# Nanobody design against a molybdate-binding protein

The target is the substrate-binding protein of a molybdate ABC transporter from Marinilabiliaceae, possibly just one domain of it. The site consists mostly of loops, including a glycine- and proline-containing stretch, together with the end of a helix and a little strand.

Target sequence: MKYIIVIILAIFIGSCKKVKKNNTEEAKIEQKEILIYCENVMVPVLQELTNDFELKNKCKIKLHNDCSQNLASLIQYSLEGDIYFPASKDGFKKLQGNTKSFITDSVFVGYNPLVVMSLKGNPSGYSGDIRSLIQKKHAVIIANPETSSLGFETRKLLTHKNLYSDLILNVVALSTDSRGLVKSLKNSEAQLVINWKSDLYTNGNADEVDVFPIPENEEMLAEIYAGILSTSHHKDLAKDFLEYATGEKGISVFRKYGFNRRKSLIF

Starting nanobody (VHH): QVQLQESGGGLVQPGGSLRLSCAASGTTGSLKNLGWYRQAPGKERELVASIVIKDYTNYAESVEGRFTISRDNVKNTLYLQMNSLKPEDTAMYYCRDFVWGSWGQGTQVTVSS

Residues are numbered sequentially along each chain, not by an antibody scheme. All structures here are computer models, and every effect on binding is predicted from them rather than measured. Each variant is built on and compared with the reference, the best design up to that point.

## 1. Tyr56Ile

With Tyr56Ile in CDR2, the modelled interface deteriorates sharply. In the reference, the tyrosine lies against target Lys136 and Lys137, whereas the variant has no reliable placement. An aromatic ring offers lysine side chains a broad face, which the shorter, branched isoleucine probably cannot replace. Tyr56 stays.

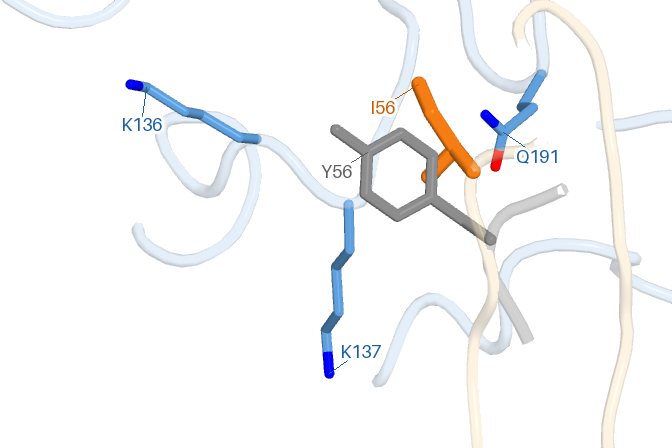
Tyr56Ile near target Lys136, Lys137 and Gln191, with the old side chain gray, the new one orange and target residues blue. Throughout, dashed lines are the polar contacts of just the one model drawn; a bond that most other predictions lack is treated as absent in the text.

## 2. Ile53Ser and Phe98Ile

Ile53Ser in CDR2 and Phe98Ile in CDR3 together make the modelled interface much worse. Ile53 normally rests on target Ser188, Ala190 and Gln191, and Phe98 covers Gly121 and Pro123. Both mutations remove nonpolar surface, which may be why no dependable pose emerges, but their effects cannot be separated. Neither is kept.

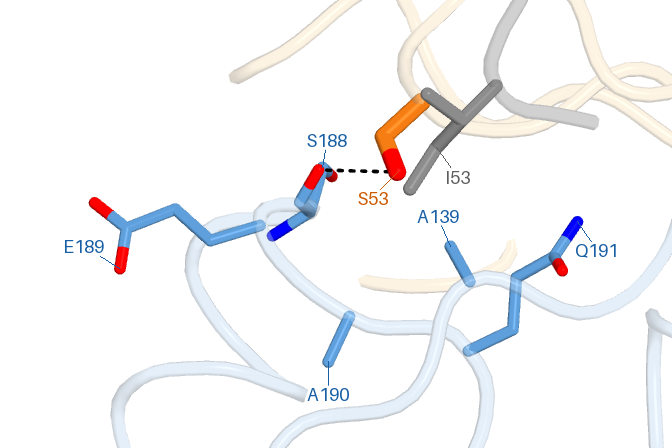
Ile53Ser beside target Ser188, Glu189, Ala190 and Gln191.

## 3. Arg96Asp

Arg96Asp in CDR3 causes a large deterioration of the modelled interface. The arginine donates a hydrogen bond to the backbone of target Lys120. Aspartate is shorter, oppositely charged and unable to donate that bond, a plausible reason why the variant's position becomes uncertain. The arginine remains.

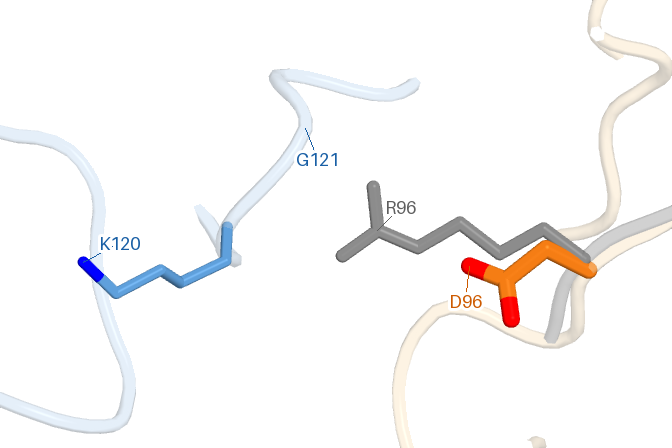
Arg96Asp near target Lys120 and Gly121, with the variant laid onto the reference pose.

## 4. Thr57Ile and Val99Glu

When Thr57Ile in CDR2 is combined with Val99Glu in CDR3, the modelled interface deteriorates badly. Thr57 only grazes target Lys137, and Val99 brushes Leu119, Lys186 and Ser188. Such light contacts do not explain why the variant lacks a trustworthy pose. Both mutations are dropped.

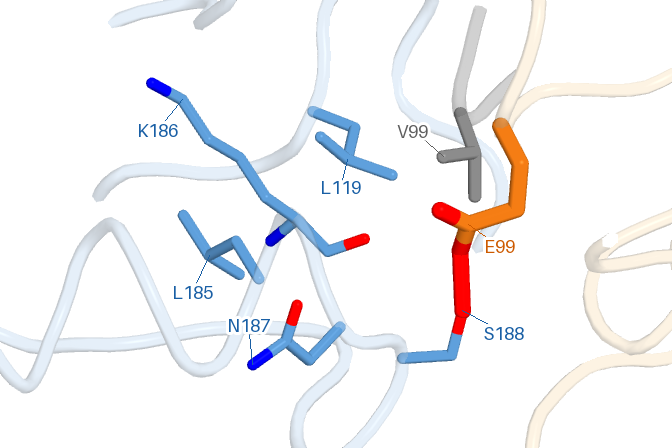
Val99Glu near target Leu119, Lys186, Asn187 and Ser188.

## 5. Lys32His and Asn58Val

The variant with Lys32His in CDR1 and Asn58Val in CDR2 has a far poorer modelled interface. In the reference, Lys32 leans on target Ser188, while Asn58 touches Ser124 and hydrogen-bonds to Lys137. Histidine lacks lysine's flexible reach, and valine has no polar group to offer the loop. Either could account for the uncertain docking, and the reference is unchanged.

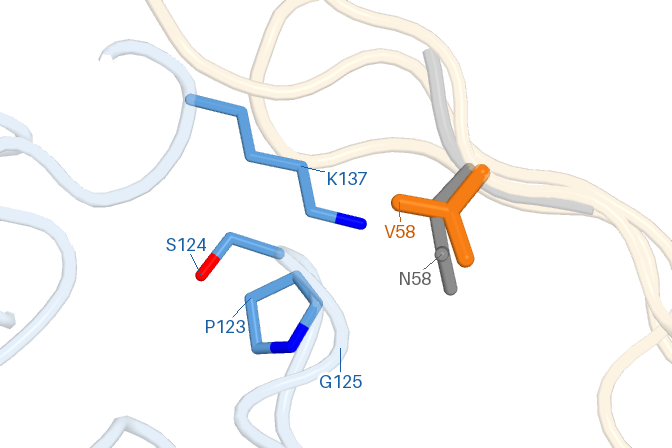
Asn58Val near target Ser124, Gly125 and Lys137, superimposed on the reference pose.

## 6. Asn58Gly and Phe98Trp

Pairing Asn58Gly with Phe98Trp sets the modelled interface back severely. Glycine removes the side chain that meets target Ser124 and Lys137, and tryptophan puts a larger ring where Phe98 covers Gly121 and Pro123. With no credible pose for the variant, it is unclear whether lost contact or added bulk matters more. The pair is discarded.

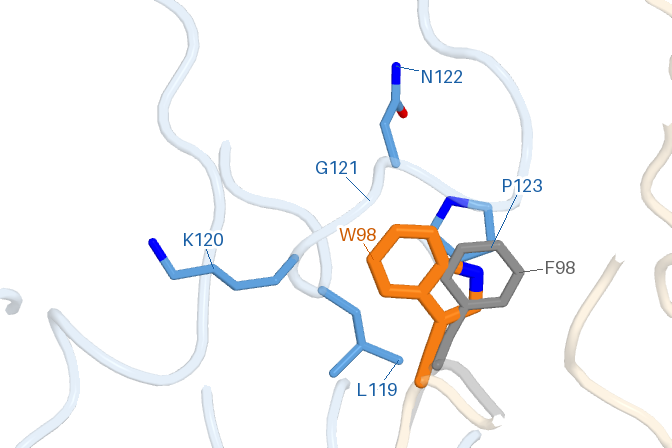
Phe98Trp beside target Gly121, Asn122 and Pro123, overlaid on the reference pose.

## 7. Asn33Arg and Asn58Arg

With Asn33Arg in CDR1 and Asn58Arg in CDR2, the modelled interface deteriorates greatly. Asn33 hydrogen-bonds to target Ser188 and Gln191, and Asn58 to Lys137. Long, positive side chains may crowd these positions, and Arg58 could also repel Lys137, though the placement is too uncertain to check. Neither arginine is retained.

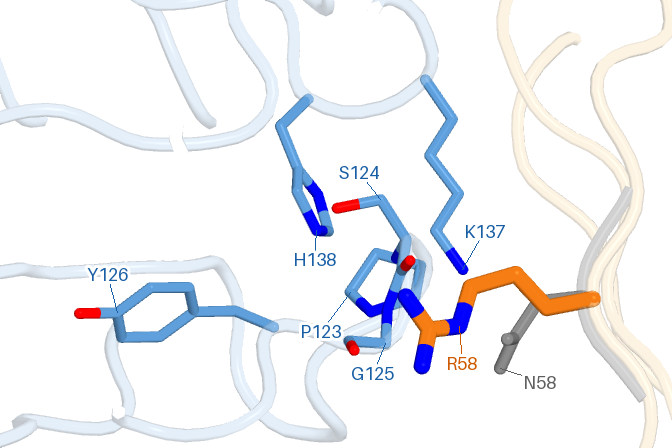
Asn58Arg near target Ser124, Gly125, Lys137 and His138, shown on the reference pose.

## 8. Tyr56Ile and Phe98Asp

Tyr56Ile plus Phe98Asp leaves the modelled interface far worse. The nanobody gives up the rings that meet target Lys136 and Lys137 on one side and Gly121 and Pro123 on the other, and it finds no clear pose. Aspartate seems a poor partner for proline, but Tyr56Ile is already damaging alone, so the cost of Asp98 is unknown. Both aromatic residues stay.

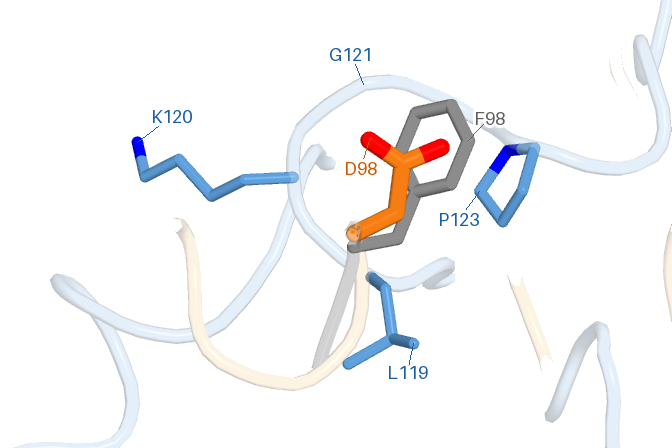
Phe98Asp near target Lys120, Gly121 and Pro123, with the variant placed on the reference pose.

## 9. Ile53Thr and Val99Tyr

For Ile53Thr with Val99Tyr, the modelled interface again deteriorates steeply. Threonine keeps isoleucine's branching but presents less nonpolar surface to target Ser188, Ala190 and Gln191. Tyrosine adds bulk where Val99 just reaches Leu119, Lys186 and Ser188. Either might unsettle the pose, which cannot be assigned reliably, and neither is carried forward.

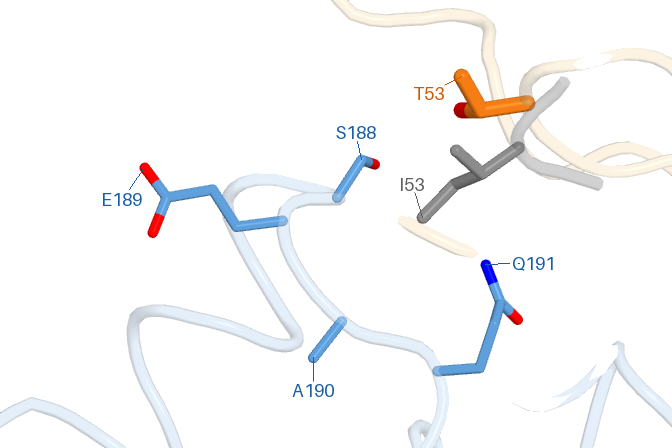
Ile53Thr next to target Ser188, Ala190 and Gln191.

## 10. Asn33Leu and Ile53Leu

Asn33Leu and Ile53Leu jointly bring a large decline in the modelled interface. Leu33 cannot reproduce the asparagine's hydrogen bonds to target Ser188 and Gln191, while Leu53 changes the shape presented to the same loop. No convincing pose results, so even the conservative swap at 53 cannot be judged separately. The reference stands.

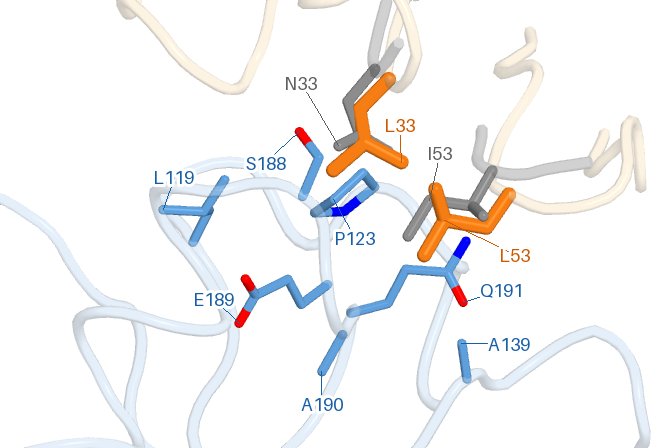
Ile53Leu and Asn33Leu near target Leu119, Pro123, Ser188 and Gln191.

## 11. Asn58Gly

Under Asn58Gly alone, the modelled interface deteriorates heavily. The side chain that meets target Ser124 and Lys137 is gone, and the docking becomes ambiguous. Lost contact or a more flexible backbone may be responsible. This mutation could also account for variant 6, leaving the effect of Phe98Trp unresolved. Glycine is not adopted.

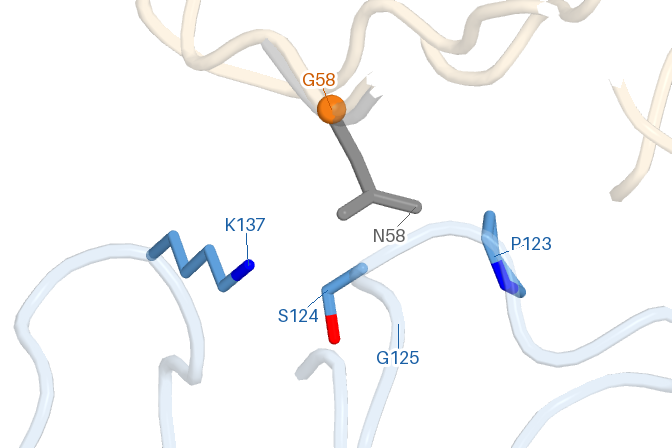
Asn58Gly near target Ser124, Gly125 and Lys137, laid onto the reference pose.

## 12. Asn33Thr and Asn58His

With Asn33Thr and Asn58His, the modelled interface improves. Position 33 trades its hydrogen bonds to target Ser188 and Gln191 for packing against Pro123. His58 loses the bond to Lys137, keeps contact with Ser124 and extends to Gly125.

Those original hydrogen bonds therefore appear replaceable. Threonine's methyl group and histidine's flat, polar ring may fit the Pro123–Gly125 stretch better than the residues tried earlier, although neither mutation is tested alone. This variant becomes the reference.

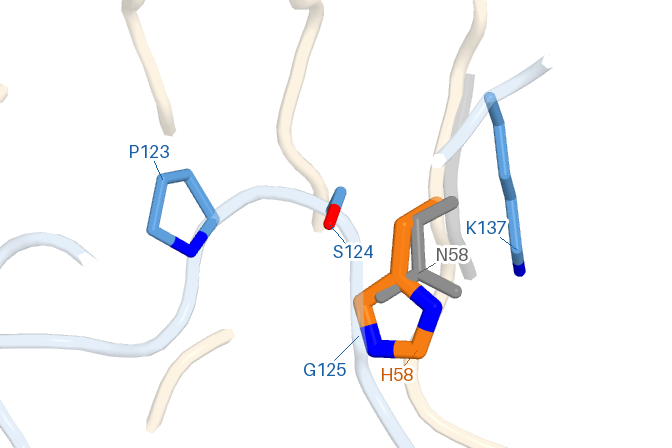
Asn58His beside target Pro123, Ser124, Gly125 and Lys137.

## 13. Ser30Pro and Val99Arg

Adding Ser30Pro in CDR1 and Val99Arg in CDR3 makes the modelled interface deteriorate. Pro30 loses the serine's faint contact with target Ser188. Arg99 replaces valine's light touches by lying along Lys186 and hydrogen-bonding to its backbone and to Asn187, while Thr33 gains a hydrogen bond to Ser188.

These added contacts do not explain the decline. Placing a positive charge beside Lys186 may carry a cost, but the proline could also contribute. The pair is set aside.

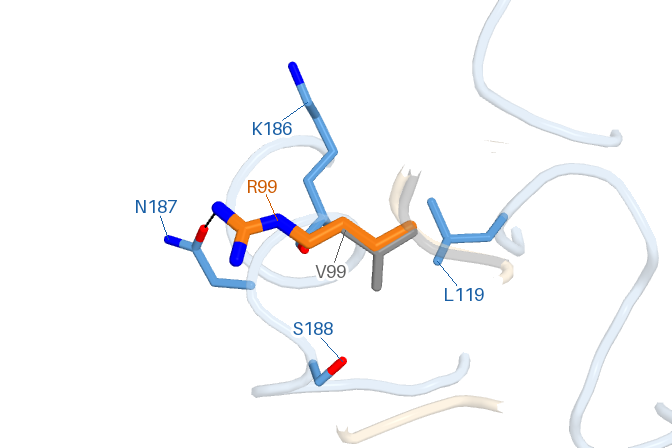
Val99Arg near target Lys186, Asn187 and Ser188.

## 14. Val52Thr and Trp100Ser

Val52Thr in CDR2 and Trp100Ser in CDR3 improve the modelled interface. Val52 sits against target Pro123, Ser124 and Gln191, whereas Thr52 only skims Ser188 and Gln191. Neither residue at 100 has a consistent target contact.

The nanobody also shifts. Lys32 exchanges packing against target Ser188 for packing against Asn187, and its backbone now hydrogen-bonds to Ser188. Thr33 reaches Leu119, while Ile53 loses contact with Ser188 and Glu189. The gain may come from this reseating, since the mutated residues' own contacts do not explain it. Both mutations enter the reference.

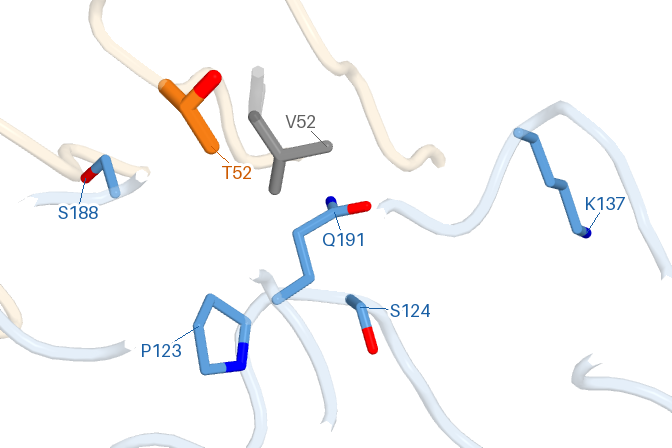
Val52Thr near target Pro123, Ser124, Ser188 and Gln191.

## 15. Ser30Pro

On its own, Ser30Pro improves the modelled interface. Neither serine nor proline makes lasting contact with the target here, but Lys32 and Ile53 regain their packing against target Ser188, and the Ile53 backbone forms a hydrogen bond to it.

Proline restricts the backbone and may hold CDR1 in a helpful shape. This casts suspicion on Arg99 in variant 13, although that variant has a different background. Pro30 is kept.

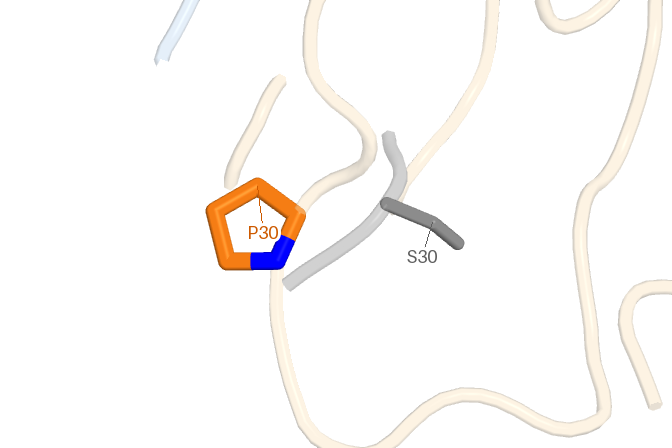
Ser30Pro, with the old binder laid onto the new pose and no target residue close enough to be drawn.

## What the target wants from a binder

Variant 15 is the best design overall, carrying Ser30Pro, Asn33Thr, Val52Thr, Asn58His and Trp100Ser. Its modelled interface is far better than the starting one and is predicted with confidence.

Final nanobody: QVQLQESGGGLVQPGGSLRLSCAASGTTGPLKTLGWYRQAPGKERELVASITIKDYTHYAESVEGRFTISRDNVKNTLYLQMNSLKPEDTAMYYCRDFVSGSWGQGTQVTVSS

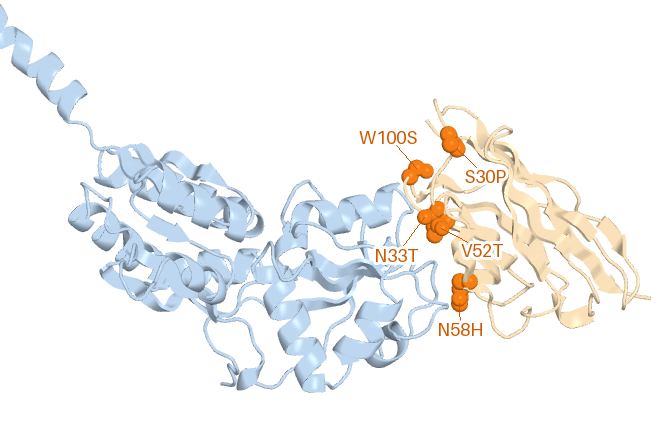
The final complex, with the target pale blue, the binder pale orange and side chains that differ from the start as orange spheres.

The predictions favor a close fit around target Pro123 and Ser188. Pro123 is surrounded by binder Thr33, framework Leu47, Ser50, His58 and Phe98, whose ring also covers Gly121. Flat rings and compact side chains seem to suit this loop, especially those that can hydrogen-bond to its backbone, as Ser50 does at Pro123 and His58 at Ser124.

Target Ser188 takes hydrogen bonds from binder Thr33 and the Ile53 backbone, with Lys32, Thr52 and Ile53 nestled against it. Small, polar threonine at 33 bridges both patches. At the edges, binder Val99 meets target Lys186, and aromatic Tyr56 now rests on Ala139, Val172 and Gln191. Proline at 30 appears to help indirectly.

The clearest mutations to avoid, each predicted to be very harmful alone in the starting design, are Tyr56Ile, Asn58Gly and Arg96Asp, even though Arg96 is not among the final contacts. The models also favor keeping Lys32, Ile53, Phe98 and Val99, and avoiding arginine at 33 and 58, but that evidence comes only from paired mutations.